The surface that this nanobody covers on its target, a bacterial GYD domain-containing protein, is mostly helical, with a little loop alongside. It is rich in alanine, with larger nonpolar side chains and a few polar and charged ones mixed in. Every structure and outcome described here comes from a model's prediction, not from an experiment.

Target sequence: MKVVTIGSYSQAGLAALADATYEQRRAAMDELYSACGGKIIDYFFCDGDADFIAIAEVPSREVNKGMLNNALATGATVNLRSWYEIDLSAVTESQRKARDTFKPITE

Starting nanobody: EVQLVESGGGLVQPGGSLTLSCAASGFTLLMSNMAWYRQAPGKKRELVAYISTFGLTKYMDSVKGRFTISRDNAKNSVYLQMNSLRAEDTAVYYCAKVAGTISDLGEDTVDYWGQGTLVTVSS

Folding the sequences together gives this model.
Amino acid sequence: MKVVTIGSYSQAGLAALADATYEQRRAAMDELYSACGGKIIDYFFCDGDADFIAIAEVPSREVNKGMLNNALATGATVNLRSWYEIDLSAVTESQRKARDTFKPITE
Amino acid sequence: EVQLVESGGGLVQPGGSLTLSCAASGFTLLMSNMAWYRQAPGKKRELVAYISTFGLTKYMDSVKGRFTISRDNAKNSVYLQMNSLRAEDTAVYYCAKVAGTISDLGEDTVDYWGQGTLVTVSS
């Protein structure tokens, strides 16, 4: 399933970033995701309310949560948030069902 | 200035244990991949153990189950716990900061080497 994760560096993480390159951070992220059965699609640093965005495929929400908890536990990152791909057809099917509560629904 | 200082080497009997320590200065371990290499007399320097910034580990086959690499980012240090030591573990052990990952840990991926600490396993 596709997931977008947005996060920021802690104070200690920002200090450590001075000794890092993009290639080193990307390689470490690729290794982490691969070890958990996932894959990085894209990873980039950004200017704004967050410091980086990761776009990836993960086998489950639970696996992604475990990876985020591990990353948070290092002390380098904070405020990790994820948005998961959902099935729009399944969503709109449920929406129609809710709208049509007073009409017969055939299985 | 970047420095890696190993300690904890010495003479130990077969079956014994040692803990090697590596103190880093001039950079923080927080975002660094680290490794231990060793060089026995007349042999090439070889990877012993690797630990990523996220705690992922790799061991050479001959040390699996006997050696444990760990990191303490608060102390800016890496450790190698060596148990069930054998004569073939006799070598100079080097701490290293690596740019590589599990798939590419050749010596050409090492950013900084420590000075080494001698481990001798002998009766």

Residues are numbered sequentially along each chain, not by an antibody scheme. The binder's CDR1 loop lies against target residues such as Ala16 and Arg25, CDR2 reaches Leu32 and Asn70, and both CDR2 and CDR3 meet Glu31. Each candidate is built from, and compared with, the best design so far, called the parent.

The first candidate has leucine in place of Thr28, a CDR1 residue that rests against the target's Ala16. Under this change, predicted affinity holds about steady. Leucine reaches the target's Ala15 as well as Ala16, but the extra nonpolar contact seems to be worth little, and the parent stays.

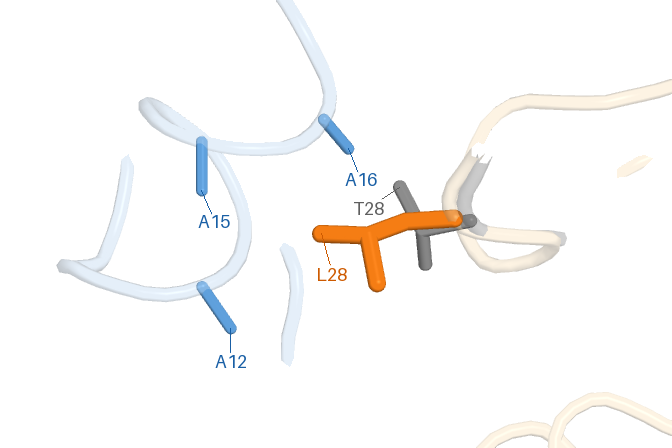
Leucine in place of Thr28 near target Ala12, Ala15 and Ala16, with the old side chain gray, the new one orange and target residues blue. Only one of the repeated predictions is pictured each time, with dashes for its possible hydrogen bonds; the text counts only contacts that most of the models share.

Next comes asparagine in place of Asp111, which sits in CDR3 and grazes the target's Gln24. This yields a binder expected to grip about as firmly as the parent. Asparagine makes the same marginal contact, suggesting that the negative charge matters little here. The change is not kept.

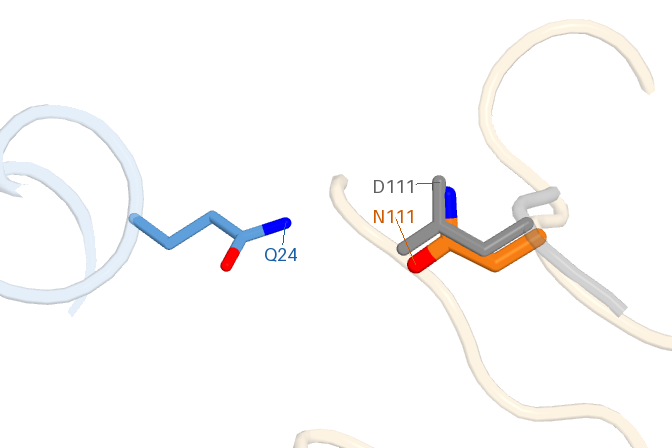
Asparagine in place of Asp111, beside target Gln24.

Now put phenylalanine in place of both Thr28 and Leu30. Both touch the target's Ala16, and Leu30 also lies against Ala12, Gly75 and Ala76. Introduce the pair and what you get is a large decline in predicted binding. No reliable pose emerges, so the new contacts are unknown. The rings may be too bulky so close to the target's backbone, though either could be responsible. Both are dropped.

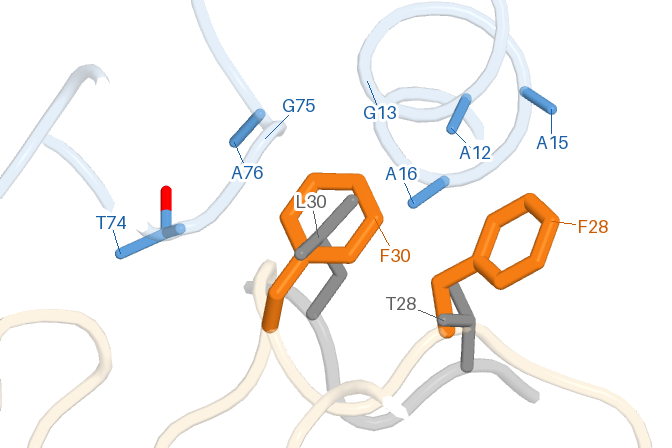
Phenylalanine in place of Thr28 and Leu30, with target Ala12, Ala16, Gly75 and Ala76.

Another candidate has threonine in place of Leu30, on that alanine and glycine patch, and tryptophan in place of CDR2's Tyr50, which hydrogen-bonds to the target's Glu31. This variant is expected to bind far less tightly than the parent, and is set aside. Its placement is uncertain, but chemistry offers possible causes: threonine has less nonpolar surface than leucine, and tryptophan lacks tyrosine's hydroxyl.

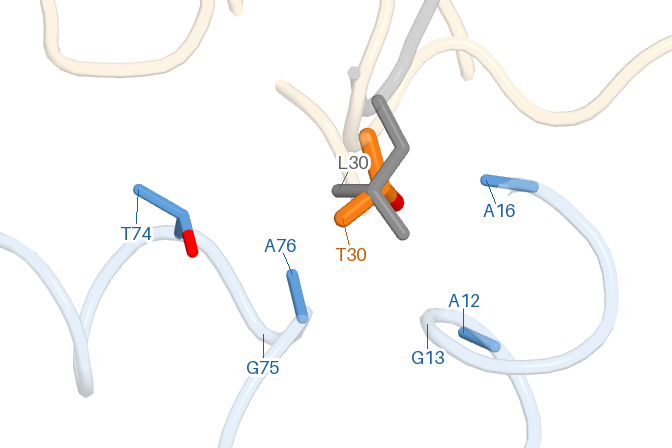
Threonine in place of Leu30, with target Ala12, Ala16, Gly75 and Ala76.

Aspartate in place of Leu30 is then paired with tryptophan in place of Phe54. That CDR2 ring nestles among the target's Ala28, Met29, Leu32 and Ala71, with a backbone hydrogen bond to Asn70. Under these changes, predicted affinity falls sharply, and the parent stands. With no trustworthy pose, we can only infer that a charge suits the nonpolar patch poorly, or that the larger ring crowds its neighbours.

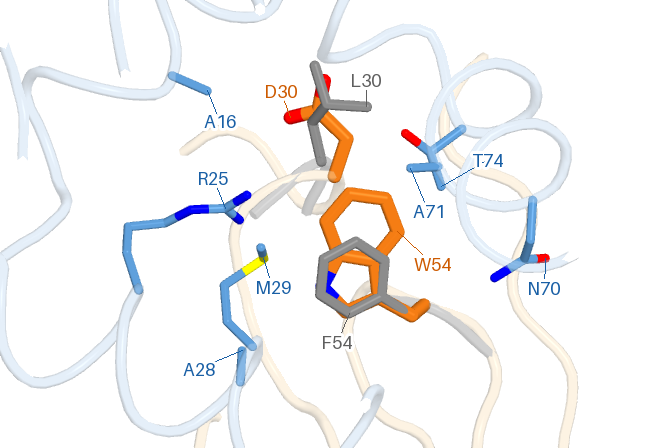
Aspartate in place of Leu30 and tryptophan in place of Phe54, laid onto the parent's pose, with target Ala16, Ala28, Met29 and Asn70.

Consider tyrosine in place of Met31, with valine in place of Phe54. Met31, in CDR1, contacts the target's Tyr9, Gly13, Ala16, Leu17 and Arg25. The pair yields a binder modelled to grip far less firmly, and neither change is retained. The complex cannot be placed with confidence. Tyrosine may overfill the methionine's space, while valine may leave the phenylalanine's partly empty.

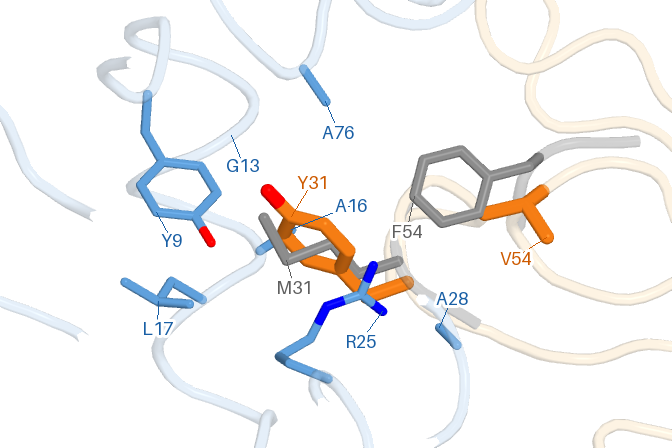
Tyrosine in place of Met31 and valine in place of Phe54, with target Tyr9, Leu17, Arg25 and Ala28.

The following candidate has tryptophan in place of Met31 and histidine in place of Leu56, a CDR2 residue that leans on the target's Glu31 and Ala35. Introduce these and you get a steep decline in computed binding, so the parent remains. There is no dependable structure to inspect. A rigid indole might not fit where flexible methionine does, and histidine might weaken a nonpolar contact.

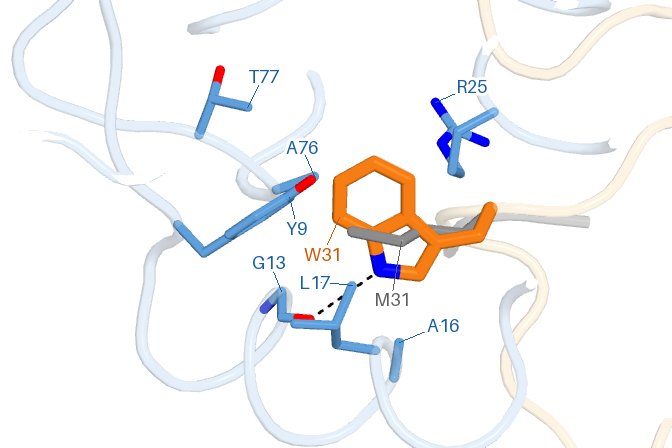
Tryptophan in place of Met31, with target Tyr9, Gly13, Ala16, Leu17 and Arg25.

Now try methionine in place of Leu30, against the target's Ala12, Ala16, Gly75 and Ala76. Taken alone, this variant is predicted to bind about as tightly as the parent. Methionine covers the same residues, and the binder's Thr28 gains a backbone hydrogen bond to the target's Asp19 without evident benefit. The patch appears to accept another nonpolar chain of similar size, but leucine stays.

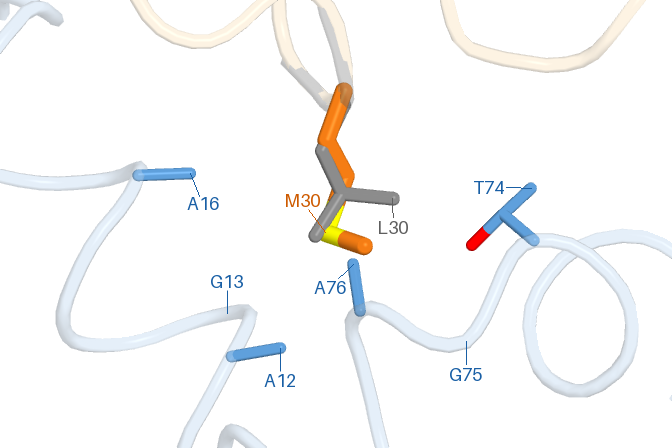
Methionine in place of Leu30, with target Ala12, Ala16, Gly75 and Ala76.

Threonine in place of CDR2's Ser52 comes together with tyrosine in place of Asp111. The old residues only brush the target, at Glu31 and Gln24 respectively. Under this pair, predicted affinity drops a long way, and both changes are discarded. No convincing pose results, and the faint original contacts do not explain the loss. Added bulk at either site is a possible cause.

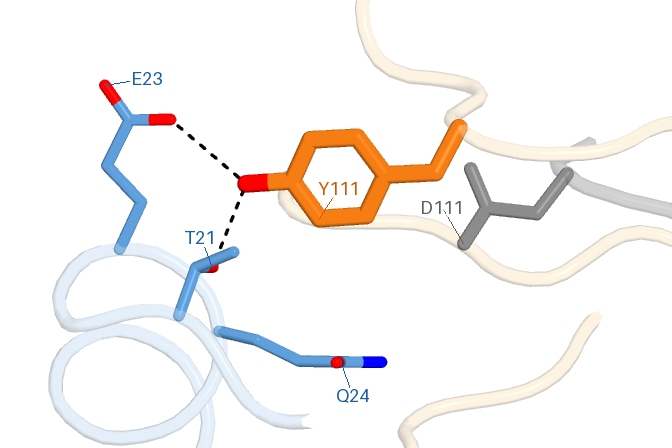
Tyrosine in place of Asp111, with target Thr21, Glu23 and Gln24.

Next is leucine in place of Met31, beside the target's Tyr9 and Leu17, with arginine in place of Ala99, a CDR3 residue that skims the target's Gln24. This yields a binder predicted to grip more firmly, and it becomes the parent. Leucine keeps methionine's contacts except Gly13, while arginine still only skims Gln24. The contacts do not explain the gain, and neither change can be credited alone.

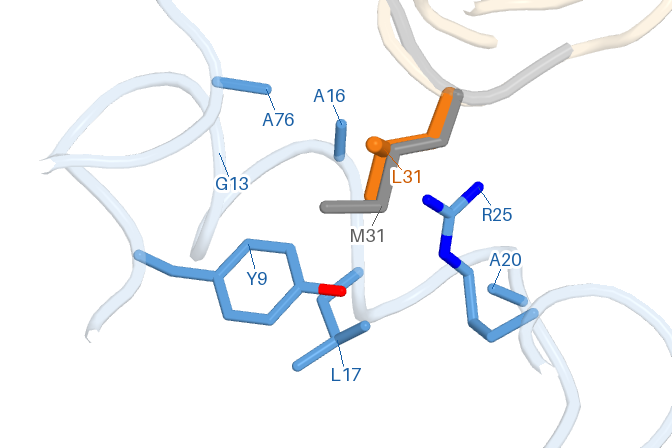
Leucine in place of Met31, with target Tyr9, Gly13, Ala16, Leu17 and Arg25.

On this parent, put valine in place of Leu31 and histidine in place of Leu56. Leu31 touches the target's Tyr9, Ala16, Leu17 and Arg25, and Leu56 here touches Glu31, Leu32 and Ala35. What you get is a large decline in predicted binding, with no reliable pose, so both leucines stay. Valine may be too short, but histidine at 56 has now appeared in two poor candidates and could account for both.

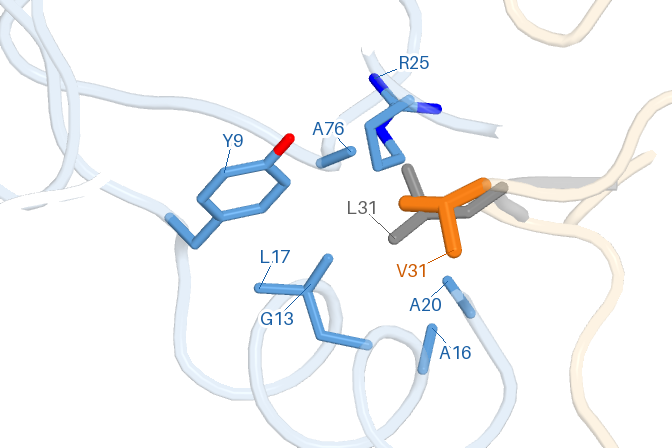
Valine in place of Leu31, with target Tyr9, Ala16, Leu17 and Arg25.

Another candidate has leucine in place of Gly100, a CDR3 residue with no consistent target contact. Taken alone, this variant is expected to bind more tightly than the parent, and it is carried forward. Leucine lies across the target's Glu23, Gln24 and Ala27. The binder's Arg99 now forms a salt bridge with Glu23 and a backbone hydrogen bond to Gln24, while its Ile102 loses both packing and a backbone hydrogen bond with Glu31. The newly covered helix surface and Arg99's interactions probably outweigh that loss.

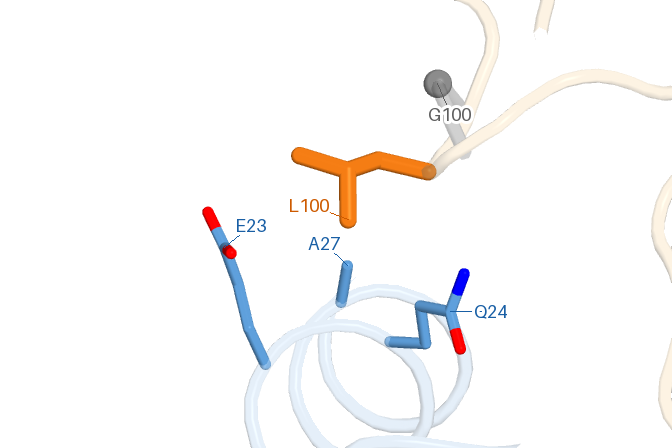
Leucine in place of Gly100, with target Glu23, Gln24 and Ala27.

Still in CDR3, serine in place of Thr101 accompanies alanine in place of Val110. Thr101 rests on the target's Ala27 and Glu31, whereas Val110 has no lasting contact. Under these changes, modelled affinity stays about level, and the parent is unchanged. Serine keeps only Glu31. The binder's Arg99 loses its salt bridge and its Asp111 gains a hydrogen bond to the target's Gln24, so losses and gains may cancel.

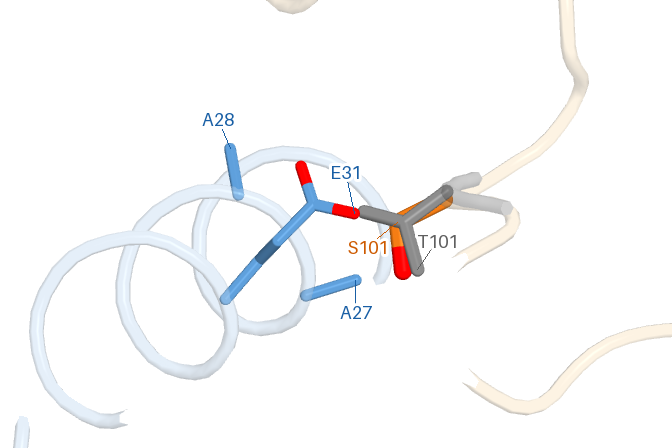
Serine in place of Thr101, with target Ala27, Ala28 and Glu31.

Now take glutamine in place of Thr53, with glycine in place of Thr109. Thr53, in CDR2, scarcely reaches the target's Arg25, Ala28 and Thr74, and CDR3's Thr109 has no regular partner on the target. The pair yields a binder computed to grip more firmly, and it becomes the parent. Gln53 hydrogen-bonds to Arg25, and the binder's Ile102 regains its backbone bond to Glu31. In exchange, Leu30 leaves the target's Ala16 and Leu31 loses a backbone bond to Arg25. Glutamine's longer reach plausibly helps, though Gly109, still without steady contact, might contribute by letting its loop adjust.

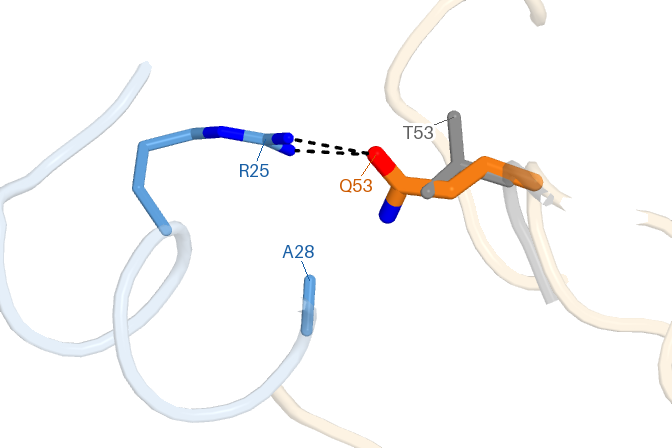
Glutamine in place of Thr53, with target Arg25 and Ala28.

Tyrosine in place of Leu56 is then combined with asparagine in place of Leu100. Leu56 meets the target's Glu31 and Ala35, and Leu100 covers Glu23, Gln24 and Ala27. Introduce both and you get a severe decline in predicted binding, so neither is kept. Tyrosine retains only Ala35 and asparagine only Ala27, although the binder's Leu31 recovers its backbone bond to Arg25. Reduced packing along the helix, at either site or both, is the likely cost.

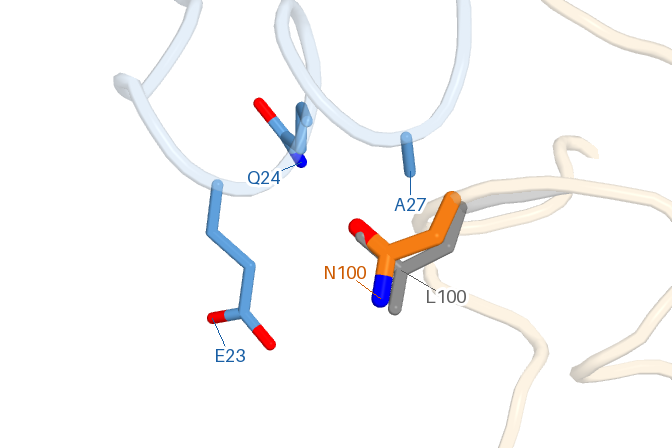
Asparagine in place of Leu100, with target Glu23, Gln24 and Ala27.

Consider glutamine in place of Leu31, with tyrosine in place of Arg99. Leu31 occupies the site by the target's Tyr9 and Leu17, while Arg99 bonds with Glu23 and Gln24. This variant is predicted to bind far less tightly than the parent, and is dropped. Its pose is unresolved. Tyrosine cannot form the salt bridge, and a polar amide may sit poorly in largely nonpolar surroundings.

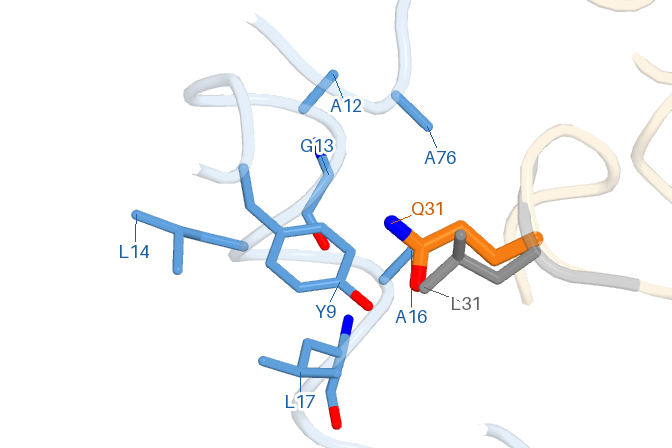
Glutamine in place of Leu31, laid onto the parent's pose, with target Tyr9, Gly13, Ala16 and Leu17.

The best design overall carries leucine in place of Met31, glutamine in place of Thr53, arginine in place of Ala99, leucine in place of Gly100 and glycine in place of Thr109. It is predicted to bind far better than the starting nanobody, and its interface is modelled with confidence.

Final nanobody: EVQLVESGGGLVQPGGSLTLSCAASGFTLLLSNMAWYRQAPGKKRELVAYISQFGLTKYMDSVKGRFTISRDNAKNSVYLQMNSLRAEDTAVYYCAKVRLTISDLGEDGVDYWGQGTLVTVSS

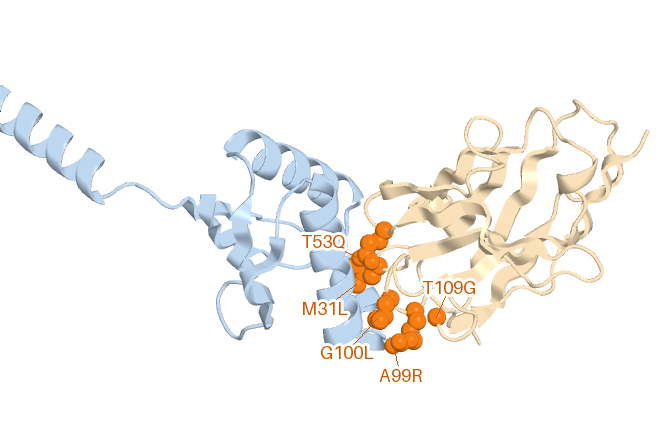
The whole final complex, with the target pale blue, the binder pale orange and side chains that differ from the start as orange spheres.

Against this target, the predictions favor medium-sized nonpolar side chains laid over the alanine-rich surface. On the binder, that means leucine or methionine at 30 and leucine at 31, 56 and 100, along with the ring of Phe54. Leu100 has the clearest support, because it improves predicted binding as a single change.

Around that packing, the favored design gives the target's charged residues polar partners: the binder's Arg99 for Glu23, its Gln53 for Arg25, and its Tyr50 and a backbone bond from Ile102 for Glu31. Modest changes at binder positions 28, 101, 110 and 111 appear to be tolerated.

The predictions disfavor candidates that bring new or larger aromatic rings into the interface, or that swap its main nonpolar residues for shorter or polar ones. Every large loss comes from a pair of changes, so these cautions are firmer for the combinations than for any one residue.